Student: The target is Adagio protein 1 from Mesangiospermae, possibly just one domain of it: MEWDSNSESDLSGDEEEEEEEEEEESGEGLLQPSPCGFVVTDALEPDNPLIYVNSVFEMVTGYRAEEVLGRNCRFLQCRGPFAKRRHPLVNPTVVAEIRRCLEEGIEFEGELLNFRKDGSPLMNRLRMTPIYGDDETITHIIGIQVFTEVTLDLGGSGQGTCKSIR

The starting nanobody, numbered sequentially like the target, is: QVQLQESGGGLVQPGGSLRLSCAASGSDVVILFMGWYRQAPGKQREQVATITLGGRTNYADSVKGRFTISRDNAKNTVYLQMNSLKPEDTAVYYCNALAISPSLERYDSWGQGTQVTVSS

Predicted complex (target, then binder):
């Protein structure tokens, strides 16, 4: 239902009398932030299938809506559409935390390694928020993703997560 | 905010049919639920039918088998096909939508209503 990013920072510097070098503060999702992935699952169906993805999700991940609706978004943890397993560099602790948050009906926020359809790696800064219906039943899960390109250098590694859940 | 525009109401004879439409508009939101409610003179507003983004429906007992709700997600439009209409179905019908934005703001929006009158 709710998420509680700090939303009240005030910006109005002193434009009138003294010059204030205060840059306007970019809001947390309420202002004009960088484009983000936005997805919705049906939480009343088994395994939280995707029922909506936005254009940013499609453009950044390379997956079109028609090929991913009806699926759980854990496919982003696999390197390309033909990989059958979560990539070894995906942090299993983060995946477990996602599952715990979904089971408990609470928000998740964290980073997880994902992959575009072409196999290129992305870091997914994921926020997941359950939506409650009238009877305290979770009806939908909202996933918000900020993607950053990363390199899987053999001397280093990235971490990623599923975009909408888990 | 989400704006809702209803259409399709009117006068019809008992046993007739009408199809109500409600188009939702609003930038940067996803509409999670849409539905139809009705209010007859002197009565409280009651739920008629609802449909989720995923297509799951729910109907009031008084309209099951006669009314069908459907949704075109590409147009953000919900429809109510009303068959075998009875004088008891006479009411103002209201469209409702529950939406959410990427900033997780929730919107509960209502249309202005469309009159359905079933009389001989």
């Amino acid at each position: 239902m709710e998420w509680d990013s700090n939303s009240e920072s005030d910006l109005s510097g002193d434009e009138e009398e003294e010059e204030e070098e205060e840059e306007e503060e970019s809001g947390e999702g309420l202002l004009q932030p960088s484009p983000c992935g936005f997805v919705v699952t049906d939480a009343l169906e088994p395994d939280n299938p995707l029922i909506y993805v936005n254009s940013v999700f499609e453009m950044v991940t390379g997956y079109r809506a028609e090929e991913v609706l009806g699926r759980n978004c854990r496919f982003l943890q696999c390197r390309g559409p033909f990989a059958k397993r979560r990539h070894p560099l995906v942090n299993p602790t983060v995946v477990a935390e996602i599952r715990r948050c979904l089971e408990e009906g609470i928000e998740f926020e964290g980073e997880l390694l994902n992959f575009r359809k072409d196999g290129s790696p992305l870091m997914n800064r994921l926020r997941m928020t359950p939506i409650y219906g009238d009877d305290e039943t979770i009806t939908h899960i909202i996933g918000i993703q900020v993607f950053t390109e990363v390199t899987l250098d053999l001397g280093g590694s990235g971490q990623g997560t599923c975009k909408s859940i888990r | 905010q989400v704006q809702l525009q209803e259409s399709g109401g009117g006068l019809v004879q008992p046993g007739g049919s009408l199809r109500l439409s409600c188009a939702a508009s609003g930038s940067d939101v996803v509409i999670l639920f849409m539905g139809w409610y009705r209010q007859a003179p002197g009565k409280q507003r009651e739920q008629v039918a609802t449909i989720t983004l995923g297509g799951r429906t729910n109907y009031a007992d008084s309209v099951k088998g006669r009314f069908t709700i459907s949704r075109d997600n590409a147009k953000n439009t919900v429809y109510l096909q009303m068959n075998s209409l009875k004088p008891e179905d006479t009411a103002v019908y209201y469209c409702n939508a529950l939406a959410i934005s990427p900033s997780l703001e929730r919107y509960d929006s209502w249309g202005q209503g469309t009159q359905v009158t079933v009389s001989s």

Tutor: All structures and binding effects here are computed, not measured.

Student: The first round mutates binder Arg106 to Leu in CDR3, where the arginine grazes target Ile131 and Tyr132. Is it worth synthesizing for tighter binding?

Tutor: No, it is predicted to bind far worse, with no reliable pose. Such light contacts don't explain the loss.

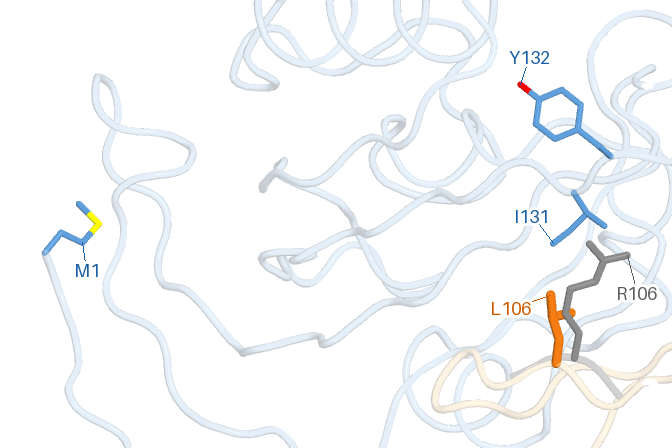
Arg106 to Leu near target Ile131 and Tyr132, with the old side chain gray, the new one orange and target residues blue. These views use one predicted model apiece and draw its polar contacts as dashes; the description keeps to bonds found in a majority of the models.

Student: CDR3's Ser101 brushes target Phe38. Does Ser101 to Asn make the association less stable?

Tutor: No, the modelled association becomes more stable, so this is the new incumbent. Asn101 still only brushes Phe38, but binder Leu32 gains packing on target Ile142, suggesting an indirect benefit.

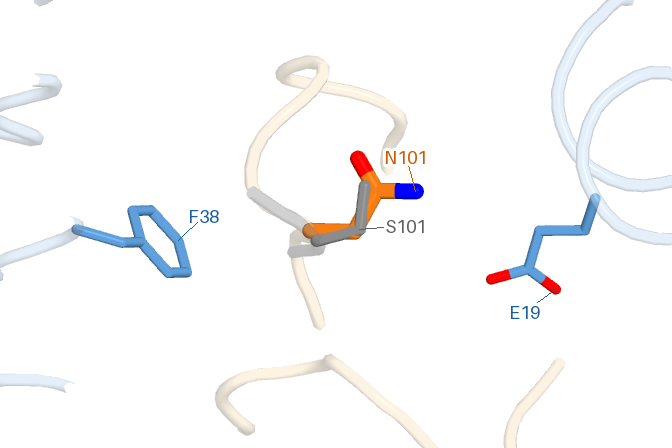
Ser101 to Asn, with target Glu19 and Phe38.

Student: Leu98, in CDR3, rests on target Trp3. True or false: Leu98 to Phe would boost affinity.

Tutor: False; predicted affinity stays about level, and Leu98 remains. The pose shifts and the ring only skims target Ile131, so extra hydrophobic bulk seems to add nothing.

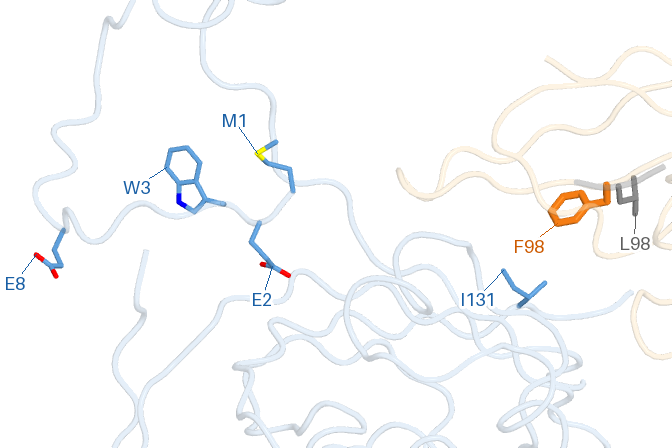
Leu98 to Phe, with target Trp3 and Ile131.

Student: CDR3's Pro102 lies against target Phe38. Could Pro102 to Gly cost some grip?

Tutor: Yes, the predicted grip loosens. The binder shifts, and glycine hardly reaches target Phe38 and Ile144. It probably offers too little surface, or too much flexibility.

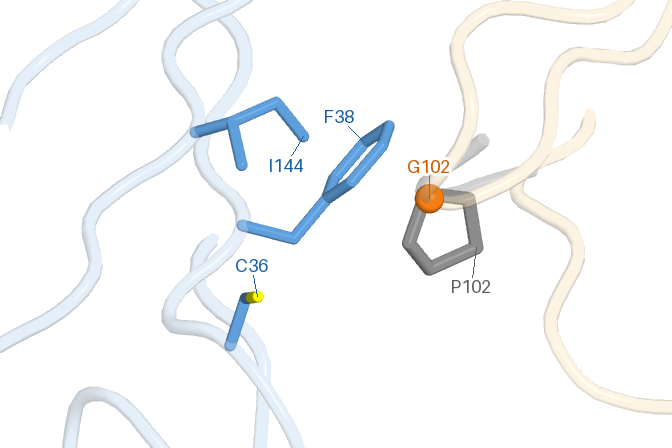
Pro102 to Gly, with target Cys36, Phe38 and Ile144.

Student: At that same Phe38 contact, is Pro102 to Ala going to bind worse?

Tutor: No, about equally in the prediction, and the incumbent keeps proline. Alanine holds onto Phe38, although the pose moves and binder Leu104 loses target Ile144. A methyl group apparently suffices, so proline's ring looks dispensable.

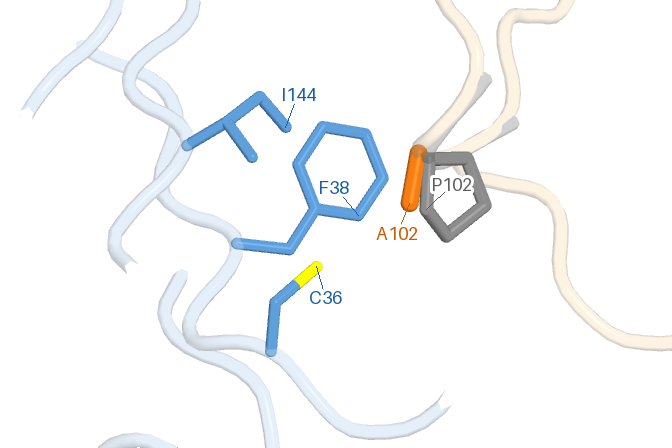
Pro102 to Ala, with target Cys36, Phe38 and Ile144.

Student: Leu104, in CDR3, packs against target Ile142 and Ile144. Does Leu104 to Gln bind more tightly than the incumbent?

Tutor: No, less tightly, as modelled. Glutamine makes only glancing contact with target Asp10, Arg127, Thr129 and Ile144. A polar amide likely suits those isoleucines poorly.

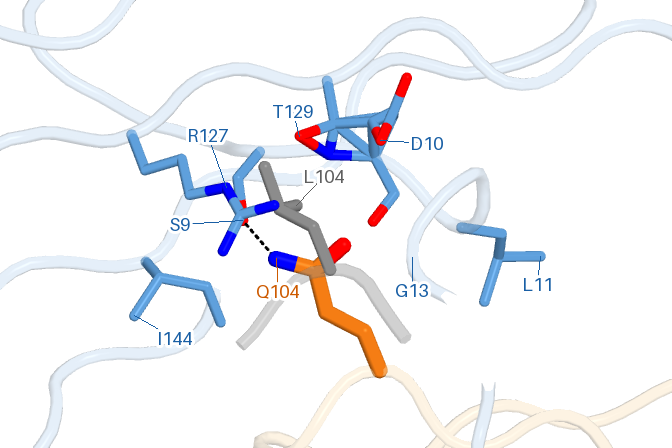
Leu104 to Gln, with target Asp10, Arg127, Thr129 and Ile144.

Student: Asn96, at the base of CDR3, just reaches target Met1. Is Asn96 to Phe worth making?

Tutor: No, its expected binding is far worse. Phenylalanine finds no lasting contact, and the pose shifts. Binder Leu53 trades target Val40 for Tyr52, and binder Arg106 gains a hydrogen bond to target Tyr132's backbone, but binder Phe33 and Pro102 lose target Thr139 and Phe38, respectively. The bulky ring may displace the loops.

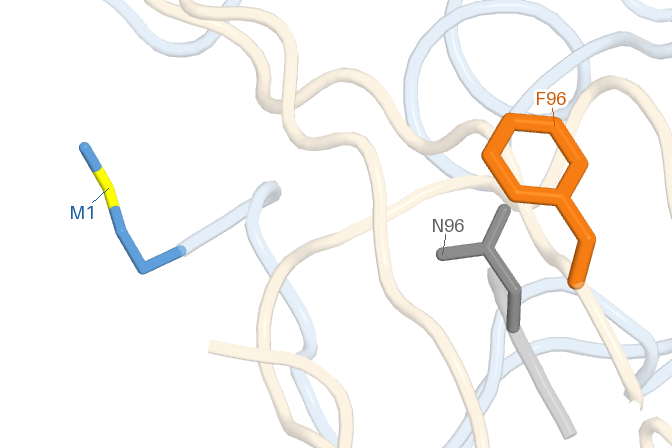
Asn96 to Phe, with target Met1.

Student: Back at binder Leu104, against target Ile142 and Ile144, does Leu104 to Pro destabilize the association?

Tutor: Yes, the computed association is less stable. In a shifted pose, proline sits on target Thr129 instead. Together with glutamine, this suggests the site needs both nonpolar character and reach.

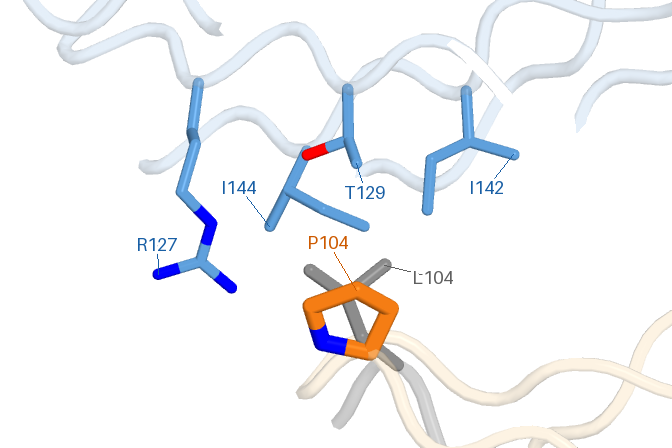
Leu104 to Pro, with target Arg127, Thr129, Ile142 and Ile144.

Student: In the incumbent, Arg106 leans on target Trp3. True or false: Arg106 to Asn would raise affinity.

Tutor: False; predicted affinity drops sharply. The pose changes and asparagine keeps no persistent contact. Since leucine also fares badly, arginine's length or charge may matter, perhaps because the target's N-terminal stretch is so acidic.

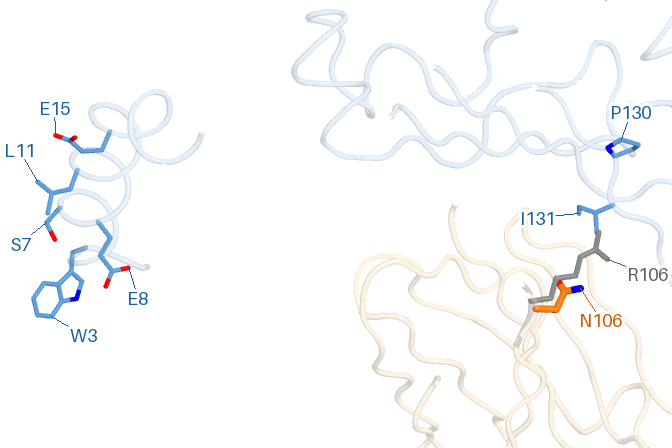
Arg106 to Asn, with target Trp3, Glu8, Glu15 and Ile131.

Student: CDR1's Leu32 nestles among target Trp3, Val40, Ile131, His140 and Ile142. Could Leu32 to Glu weaken the hold?

Tutor: Yes, the predicted hold is far weaker, and no dependable pose emerges. Burying a carboxylate in this largely hydrophobic patch probably costs too much lost hydration.

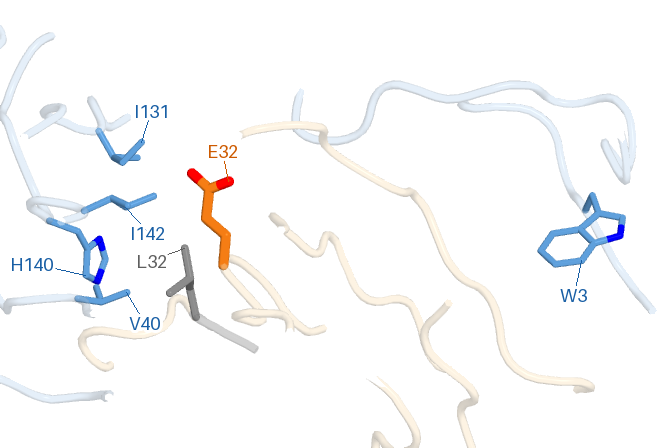
Leu32 to Glu, with target Trp3, Val40, Ile131, His140 and Ile142.

Student: CDR2's Leu53 covers target Val40 and Ile51. Will Leu53 to Ala bind worse?

Tutor: Yes, far worse by prediction. Alanine merely grazes target Ile51 and His140. As the pose shifts, binder Leu32 loses target Ile142, binder Leu104 loses target Ile144, and binder Arg56 loses its salt bridge to target Asp42. Leucine's bulk seems to seat the whole interface.

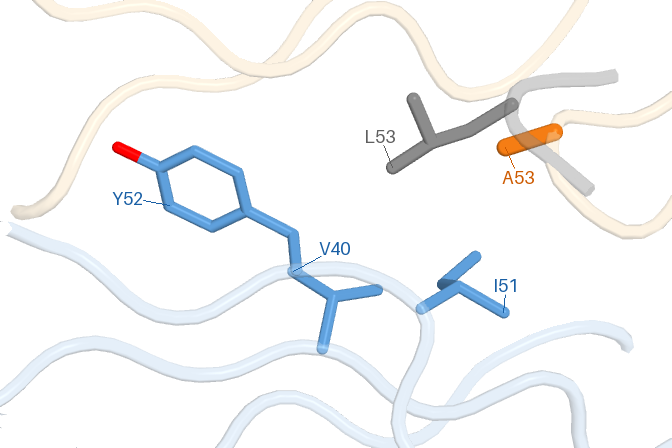
Leu53 to Ala, with target Val40, Ile51 and Tyr52.

Student: CDR3's Glu105 has no stable target contact. Does Glu105 to Gly bind more tightly than the incumbent?

Tutor: No, the expectation is looser binding. Glycine makes no steady contact either, yet the pose moves. Contacts don't explain this, though a floppier loop might.

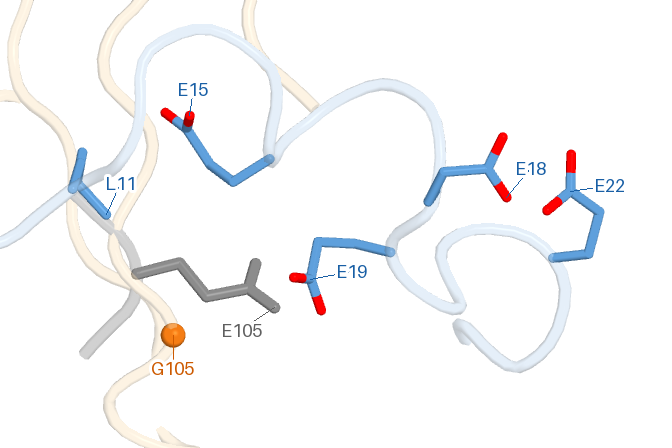
Glu105 to Gly, with target Leu11, Glu15, Glu18, Glu19 and Glu22.

Student: CDR1's Phe33 presses on target Met1, Thr139 and His140. Is Phe33 to Ala worth synthesizing?

Tutor: No, it is predicted to bind worse. Alanine sustains none of those contacts, and in the altered pose binder Leu53 slides from target Val40 to Tyr52. The broad ring likely fills space that a methyl cannot.

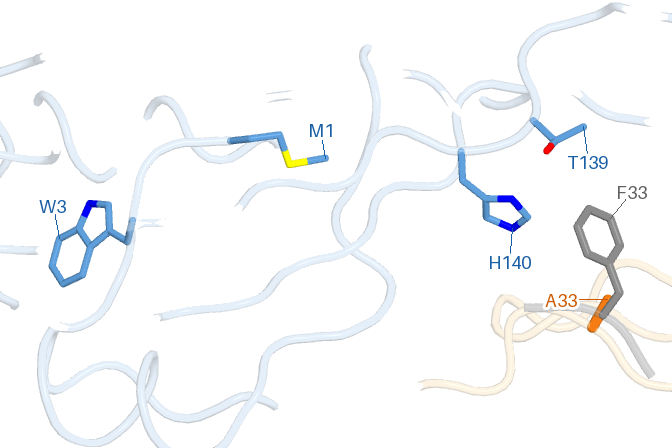
Phe33 to Ala, with target Met1, Thr139 and His140.

Student: Returning to binder Leu98, on target Trp3, does Leu98 to Arg make the association less stable?

Tutor: No, the modelled association becomes far more stable, and this variant becomes the incumbent, keeping Asn101. Arg98 forms a salt bridge with target Asp134. The pose adjusts, with binder Phe33 gaining target Ile131 and binder Arg56 giving up its bridge to target Asp42. Since phenylalanine brings no gain here, charge pairing is the likely benefit.

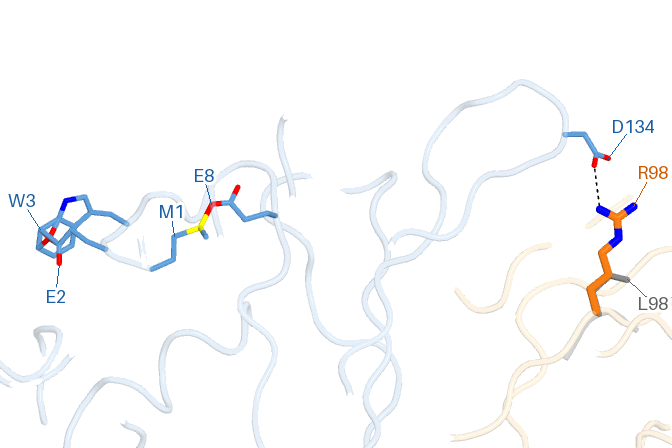
Leu98 to Arg, with target Trp3 and Asp134.

Student: CDR3's Ile100 sits on target Ile142. True or false: Ile100 to Arg would boost affinity.

Tutor: False; computed affinity plunges, and no trustworthy pose is found. Arginine presumably forces a charge onto a hydrophobic surface that suits isoleucine.

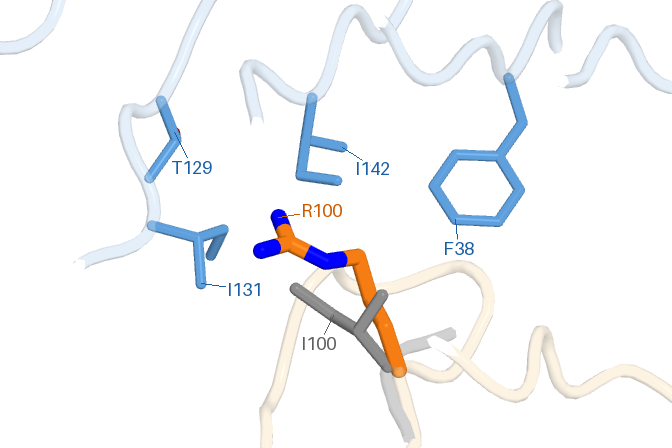
Ile100 to Arg, with target Phe38, Thr129, Ile131 and Ile142.

Student: CDR1's Val30 packs against target Phe38 and Tyr52. Could Val30 to Met cost some grip?

Tutor: Yes, the predicted grip loosens greatly. Methionine keeps both partners, and binder Arg106 even gains a hydrogen bond to target Pro130's backbone, so the contacts leave this unexplained. Compact, branched valine may simply fit better.

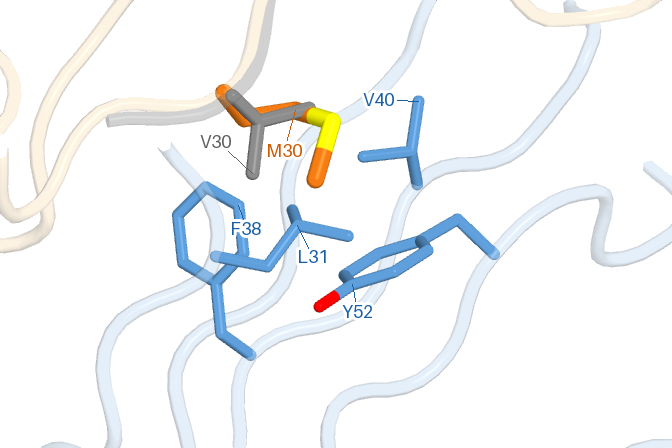
Val30 to Met, with target Phe38, Val40 and Tyr52.

Student: Which design is best overall?

Tutor: The one carrying Ser101 to Asn and Leu98 to Arg, predicted to bind far better than the start, with a confidently modelled interface: QVQLQESGGGLVQPGGSLRLSCAASGSDVVILFMGWYRQAPGKQREQVATITLGGRTNYADSVKGRFTISRDNAKNTVYLQMNSLKPEDTAVYYCNARAINPSLERYDSWGQGTQVTVSS

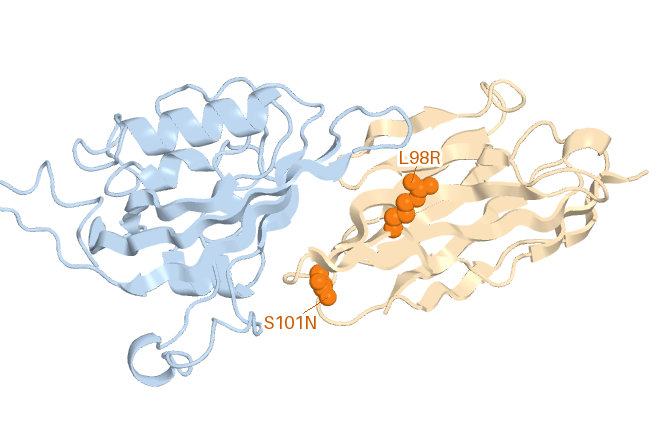
The final complex, with the target pale blue, the binder pale orange and the mutated side chains as orange spheres.

Student: What does this target want from a binder?

Tutor: The predictions favor nonpolar side chains across its strands. Binder Leu32 covers target Val40, Ile131, His140 and Ile142, while binder Leu53 covers target Val40 and Ile51. Binder Ile100 and Leu104 meet target Ile142, with Leu104 also reaching Ile144. Binder Phe33 lays a large ring by target Thr139 and His140. Target Phe38 is well served by compact partners: binder Val30, and proline or alanine at 102.

At the acidic loops, they favor positive charge, with binder Arg98 pairing with target Asp134. Binder Arg56 pairs with target Glu45, though no mutation tests it. They also favor binder Asn101 and Arg106, for less evident reasons.

In the binder, they argue against charge at 32 or 100, shrinking 33 or 53, enlarging 30 or 96, glycine at 102 or 105, and glutamine or proline at 104.